# Tuning a nanobody against a four-helix bundle

A phenylalanine stands out among the many charged side chains on one helical face of this target, a four-helix bundle protein from a Bacteroidota bacterium. The binder aimed at that face is a nanobody. All structures and binding effects here come from computer prediction, not laboratory testing.

Target: MAKIENEFVKVFKKRTKKFAIETLKLCDELPYNQNSTRIISNQLGRSASSVAANYRAACVSRSDREFVSKVSISIEEGDESCFWLEVLDEGDFYADKGKIKSLLDEADQITRVISRSRQTMWKKLNLKP

Starting nanobody: EVQLVESGGGLVQAGGSLRLSCVASGITVSDSFIAWYRQPPGNERDWVATIFEGVILYADSVKGRFTVSRDNAKNTLYLQMNSLEPEDTATYYCWDLDNRIWGQGTLVTVSS

Predicted starting complex, target first:
Amino acid sequence: MAKIENEFVKVFKKRTKKFAIETLKLCDELPYNQNSTRIISNQLGRSASSVAANYRAACVSRSDREFVSKVSISIEEGDESCFWLEVLDEGDFYADKGKIKSLLDEADQITRVISRSRQTMWKKLNLKP
Amino acid sequence: EVQLVESGGGLVQAGGSLRLSCVASGITVSDSFIAWYRQPPGNERDWVATIFEGVILYADSVKGRFTVSRDNAKNTLYLQMNSLEPEDTATYYCWDLDNRIWGQGTLVTVSS
Repeated sequence: MAKIENEFVKVFKKRTKKFAIETLKLCDELPYNQNSTRIISNQLGRSASSVAANYRAACVSRSDREFVSKVSISIEEGDESCFWLEVLDEGDFYADKGKIKSLLDEADQITRVISRSRQTMWKKLNLKP
Repeated sequence: EVQLVESGGGLVQAGGSLRLSCVASGITVSDSFIAWYRQPPGNERDWVATIFEGVILYADSVKGRFTVSRDNAKNTLYLQMNSLEPEDTATYYCWDLDNRIWGQGTLVTVSS
């Protein structure tokens, strides 16, 4: 029988998935026939989805080292999501600046929490000098 | 020495409100990953909420009813509990992740 999953992890998985969904919805609003917005749509959609997917994978990892590996990917993709949202904002590629700022803040918050989780596991594994 | 001291618990009627305090010493709450947990009578400790660098998360059972805030000048974390239900009856603890320190807890009893 599987152990009851930690409630924090359950809630945080939902939050990362919601971030991915809302970001994909924004990506669907970008013009298809422009090279710039097509690039941004593809890259942002992939990075935001990868944040959620890799965090979920980390939660079912079989070892502490596997956990660190998966969350490291989530952190990188979270930072990349921040970058593409900044590009949308600073390049004026999307009119709803409030939506961009909301998603950028969410990406940053998610990434900071995952980074702290990795730091905690690194201390357990003595991987950090 | 790191210490967390909870206070503000008591008896309250269903539908009522209560604000808990967690006073920290030996750490700075603004730089810390701190969580509220609760232990209902006869049960395990359950996660309630977390605050870390402005990131706040809530358990589904308390979302919309409980609010975490902090006062950095007083090095104090708060848990505002509204629309209390009998199921919220528990001893409430704050927890610091880095030092793995629990406070002593404060009892909240919600009567119908």

Residues are numbered sequentially along each chain, not by an antibody scheme. Each step mutates the parent sequence, meaning the best nanobody so far.

## Step 1: F33M

Q: Judge the F33M variant: does predicted binding drop?

A: No, it holds steady, and the parent stays. In CDR1, F33 rests against target F8 and R116, and methionine reaches both. A flexible hydrophobic chain apparently serves about as well as a ring.

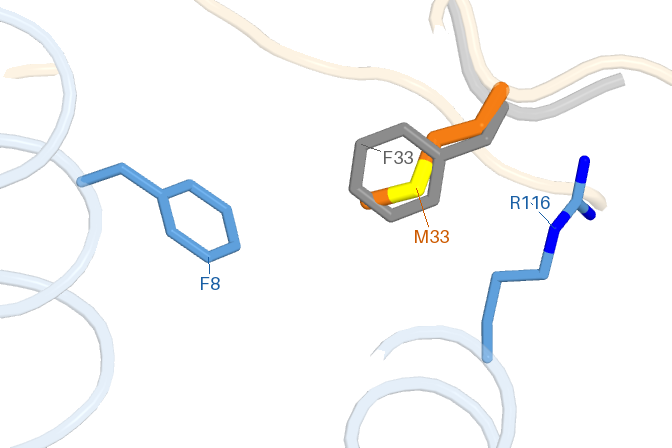
F33M beside target F8 and R116, with the old side chain gray, the new one orange and target residues blue. Each close-up shows one of several predicted models, with close polar atoms joined by dashes; some don't hold up in repeat predictions, and the text doesn't count them.

## Step 2: F52Y+L97I

Q: Does F52Y+L97I improve predicted binding?

A: No, it's roughly neutral, so neither mutation is kept. In CDR2, F52 lies against target R112 and R116, while Y52 keeps only R116. In CDR3, L97 grazes target R116 and T120, and I97 only T120. Binder F33 also loses target F8, yet these losses seem to cost little.

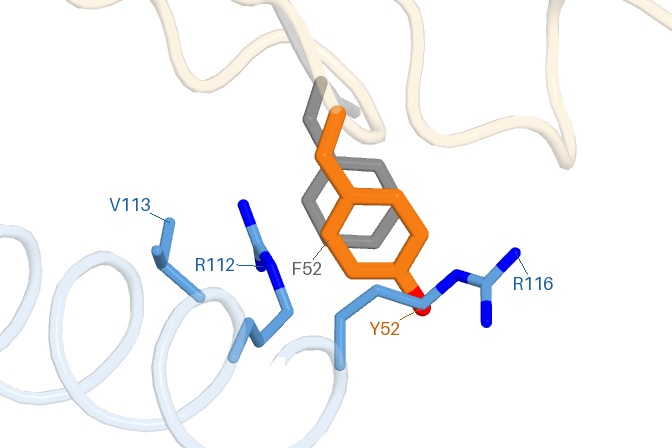
F52Y with target R112, V113 and R116.

## Step 3: A59Y

Q: How does A59Y stack up against the parent sequence?

A: Behind it in predicted binding, so it is dropped. A59 in CDR2 lightly touches target E7 and V11. The tyrosine variant cannot be placed reliably, so crowding by the larger ring is only a guess.

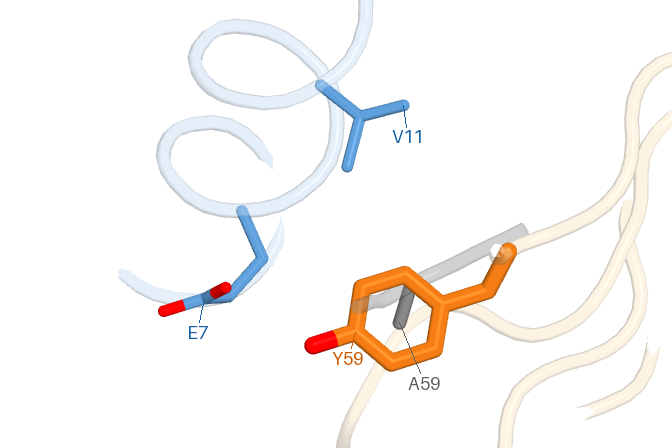
A59Y with target E7 and V11.

## Step 4: L57G+A59W

Q: What's the binding verdict on L57G+A59W?

A: Unfavorable: predicted binding is far weaker, and both are discarded. Glycine removes the CDR2 leucine that nestles against target F8 and F12, while tryptophan adds bulk where alanine skimmed target E7 and V11. No dependable pose emerges, and either mutation could be responsible.

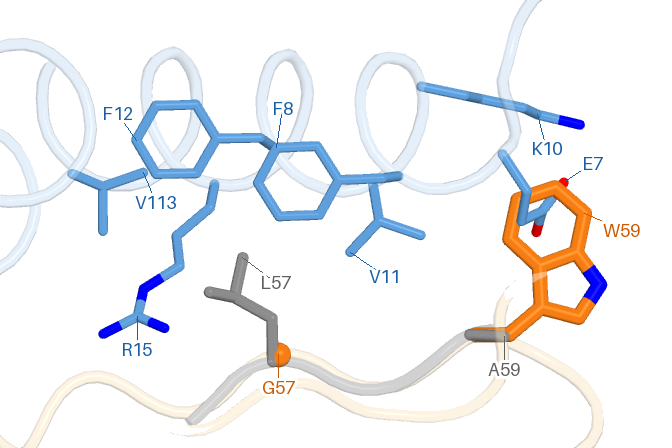
L57G+A59W laid onto the parent's pose, near target E7, F8, V11 and F12.

## Step 5: G54L

Q: Is G54L worth synthesizing if my goal is tighter binding?

A: Probably not; predicted binding looks unchanged, and the parent stays. Like glycine, leucine at this CDR2 position only brushes target Q109, although binder F52 picks up target V113. The added hydrophobic bulk seems to find little to grip.

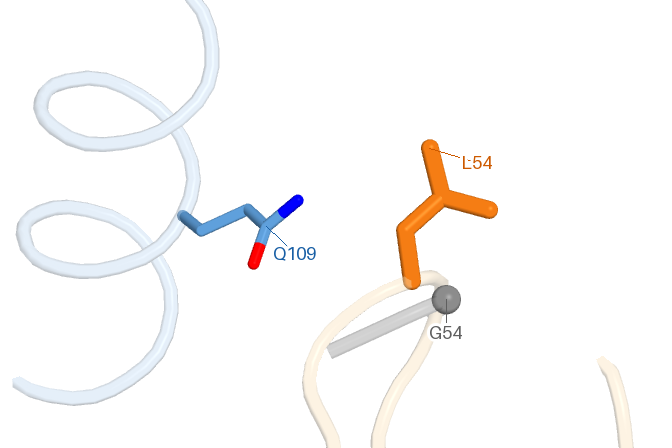
G54L with target Q109.

## Step 6: F52Y+G54S

Q: If F52Y+G54S were adopted, would it be worth keeping?

A: Yes, predicted binding improves, and this becomes the parent sequence. Y52 lies against target R112 and R116 as phenylalanine did, and S54 still only grazes target Q109. These contacts do not explain the gain, and neither mutation is tested alone.

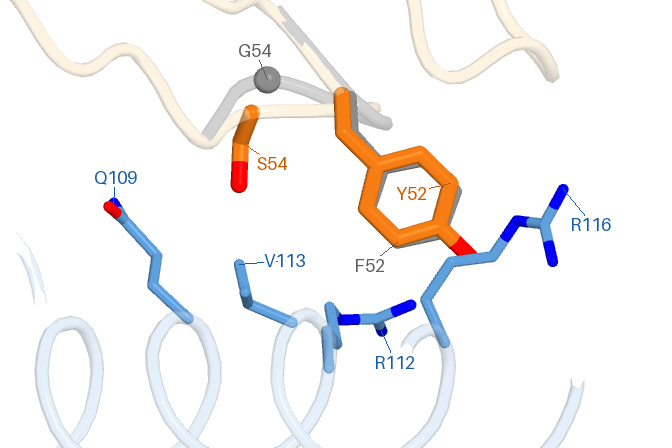
F52Y+G54S with target Q109, R112, V113 and R116.

## Step 7: L57F

Q: Judge the L57F variant: does predicted binding drop?

A: Yes, steeply, so leucine stays. L57 sits against target F8 and F12, whereas the variant yields no trustworthy pose. A rigid ring may fit poorly beside those two aromatics.

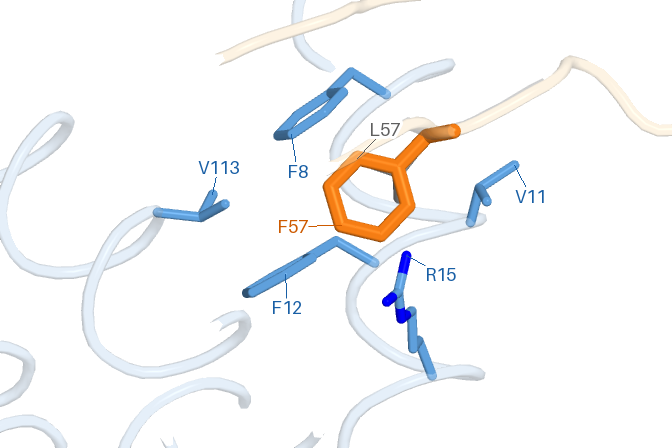
L57F with target F8, V11, F12, R15 and V113.

## Step 8: L97Q

Q: Does L97Q improve predicted binding?

A: No, it's about neutral and is not kept. Leucine skims target R116 and T120, and glutamine only T120. Two hydrogen bonds appear elsewhere, a backbone one between binder D31 and target R116 and another between binder D98 and target T120, without evident benefit.

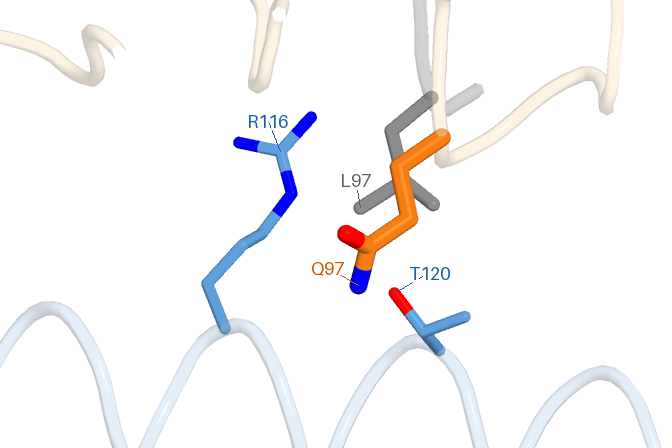
L97Q with target R116 and T120.

## Step 9: D98S

Q: How does D98S compare with the parent sequence?

A: Far behind it in predicted binding, so it is rejected. D98 in CDR3 forms a salt bridge with target R116, which short, uncharged serine cannot replace. The variant's pose is uncertain, but the loss suggests that this charge pair anchors the loop.

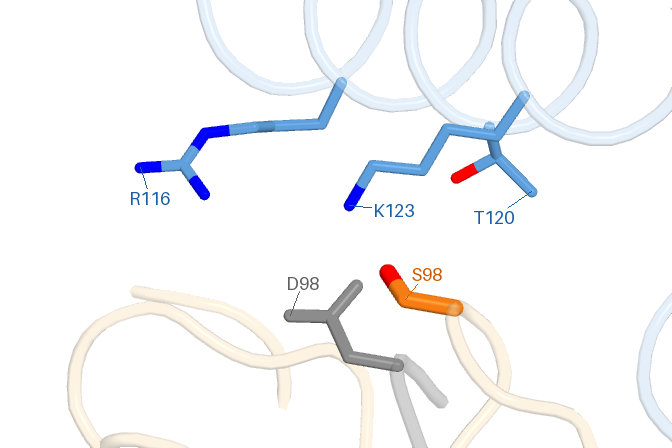
D98S with target R116, T120 and K123.

## Step 10: E53R

Q: What's the binding verdict on E53R?

A: Unfavorable: much weaker binding is predicted, and glutamate stays. E53 in CDR2 pairs with target R112 in a salt bridge. Reversing the charge probably turns attraction into repulsion, though there is no reliable pose to confirm it.

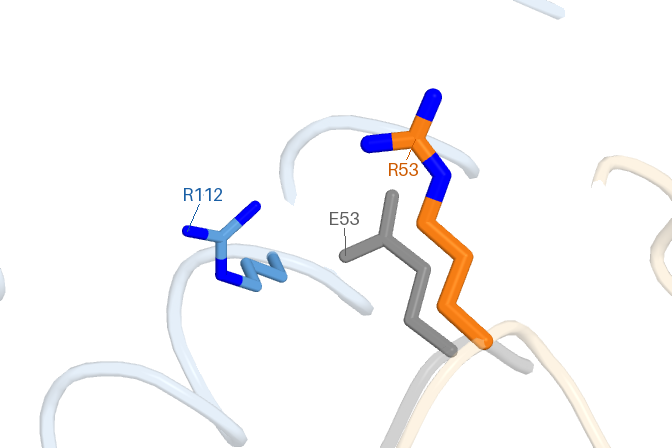
E53R with target R112.

## Step 11: S54R

Q: Is S54R worth synthesizing for tighter binding?

A: Yes, likely; predicted binding is far stronger, making this the new parent sequence. Serine merely brushed target Q109. Arginine lies along that residue and forms salt bridges with target D105 and D108. Reaching this acidic pair apparently outweighs the repulsion from nearby target R112.

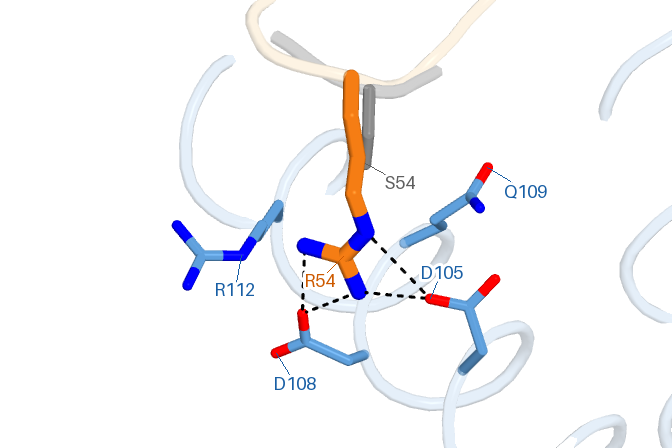
S54R with target D105, D108, Q109 and R112.

## Step 12: L97D

Q: If L97D were adopted, would it be worth keeping?

A: Yes, modelled binding improves, and it joins the parent sequence. Leucine's glancing contacts give way to a salt bridge with target R116. Binder F33 also settles against R116, and binder D60 gains a backbone hydrogen bond with target E7. Since uncharged isoleucine (alongside F52Y) and glutamine brought no gain, the negative charge probably matters.

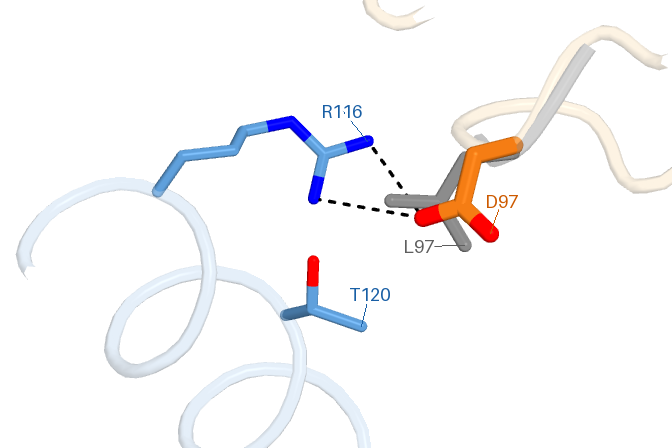
L97D with target R116 and T120.

## Step 13: L57F

Q: Judge L57F on the current parent: does predicted binding drop?

A: Yes, sharply again, and it is discarded. Phenylalanine keeps leucine's contacts with target F8 and F12 and adds V113. However, framework residue D60 loses its backbone hydrogen bond with target E7, along with the like-charge encounter there. The ring may nudge the nanobody out of position, though the contacts hardly explain so large a loss.

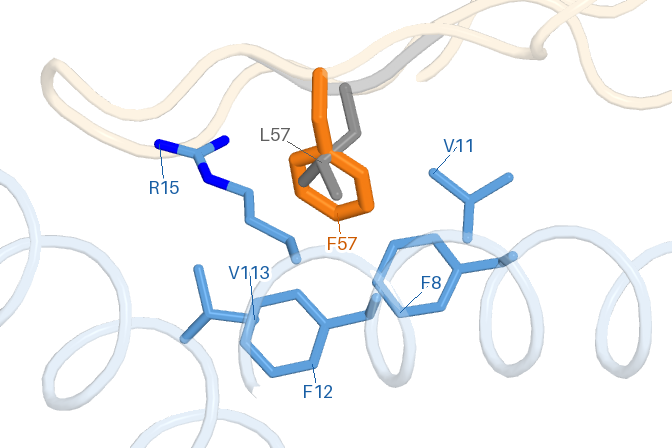
L57F with target F8, V11, F12, R15 and V113.

## Step 14: V55S+I56L

Q: Does V55S+I56L improve predicted binding?

A: No, it makes it worse, so neither CDR2 mutation is kept. V55 presses against target Q109 and V113, whereas serine hydrogen-bonds to target R15 and Q109. Position 56 keeps its backbone hydrogen bond with R15, and binder Y52 gains target V113. The new polar bonds may not repay valine's lost packing, but I56L could also contribute.

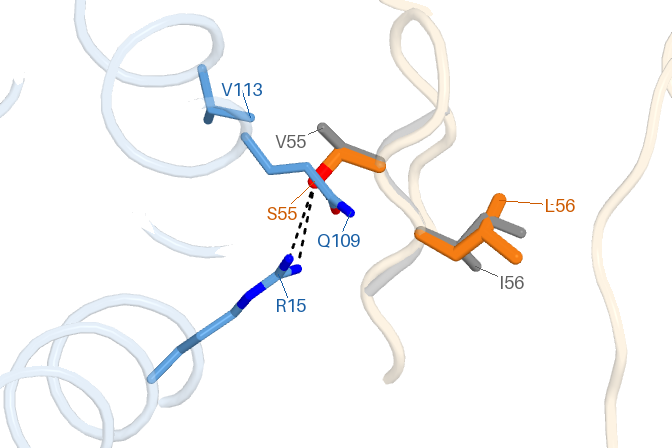
V55S+I56L with target R15, Q109 and V113.

## Step 15: L57M

Q: How does L57M stack up against the parent sequence?

A: Roughly level in predicted binding, so leucine remains. Methionine holds on to target F8 and F12 and also reaches V11 and R15, to no clear advantage. Its flexibility may let it fit where phenylalanine struggles.

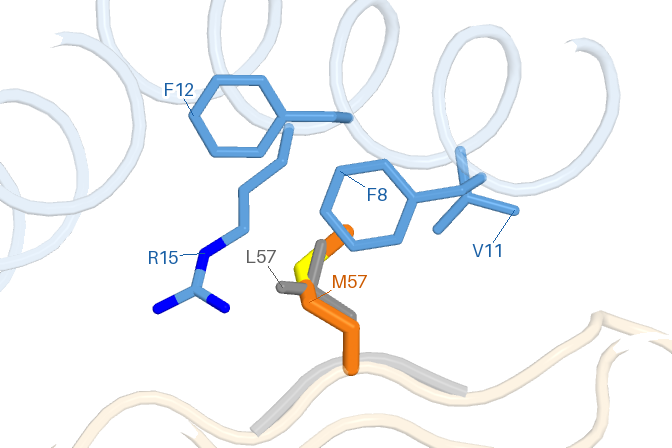
L57M with target F8, V11, F12 and R15.

## Step 16: F33G

Q: What's the binding verdict on F33G?

A: Unfavorable: weaker binding is predicted, and F33 stays. The ring covers target F8 and R116, while glycine leaves only a faint touch on R116. Given that methionine was tolerated, this position seems to need hydrophobic bulk, aromatic or not.

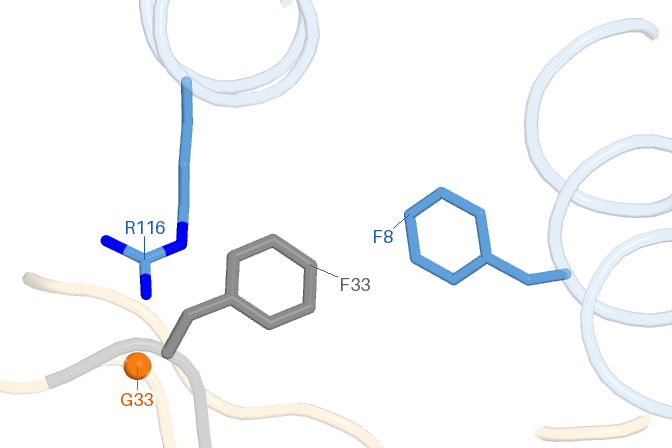
F33G with target F8 and R116.

## Step 17: R54D

Q: Is R54D worth synthesizing if I want tighter binding?

A: No, it is predicted to bind worse, and arginine stays. R54 bridges to target D105 and D108, hydrogen-bonds to the D105 backbone and rests on Q109. Aspartate trades all this for one salt bridge with target R112 and puts a negative charge near D105, which looks like a poor exchange.

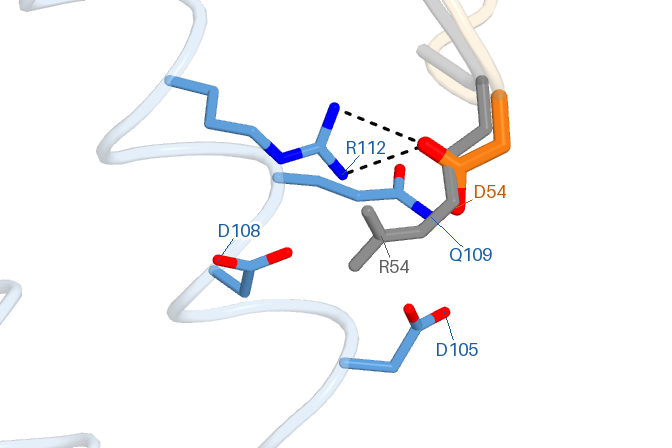
R54D with target D105, D108, Q109 and R112.

## What this target wants from a binder

The best design is the parent sequence from step 12, carrying F52Y+G54R+L97D relative to the start. It is predicted to bind far better than the starting nanobody, with a confidently modelled interface.

Final nanobody: EVQLVESGGGLVQAGGSLRLSCVASGITVSDSFIAWYRQPPGNERDWVATIYERVILYADSVKGRFTVSRDNAKNTLYLQMNSLEPEDTATYYCWDDDNRIWGQGTLVTVSS

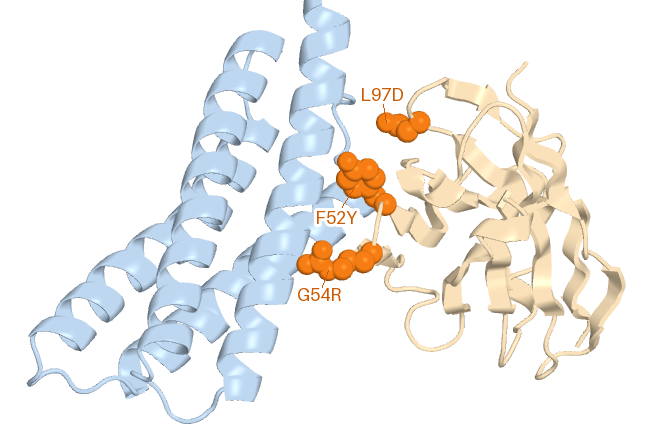
The final complex, with the target pale blue, the nanobody pale orange and side chains that differ from the start as orange spheres.

The predictions favor charges matched to their local partners. Binder E53 pairs with target R112, and binder D97 and D98 with target R116. Binder position 54 favors a long, positive arginine that reaches target D105 and D108. Arginine therefore has opposite effects at neighboring positions 53 and 54.

They also favor well-fitted hydrophobic side chains around target F8 and F12: leucine or methionine at binder position 57, and phenylalanine or methionine at 33. Binder V55 covers target Q109 and V113, and Y52 lies against target R112 and R116. In the framework, W47 and T50 also touch target F8, and D60 pairs with target K14, though none of these three is varied.

The predictions argue against a phenylalanine at binder position 57, large aromatics at 59, glycine at 33, and giving up the acid at 53 or 98. Extra contacts alone do not reliably improve predicted binding; the clearest gains come with new salt bridges from positions that previously only skimmed the target.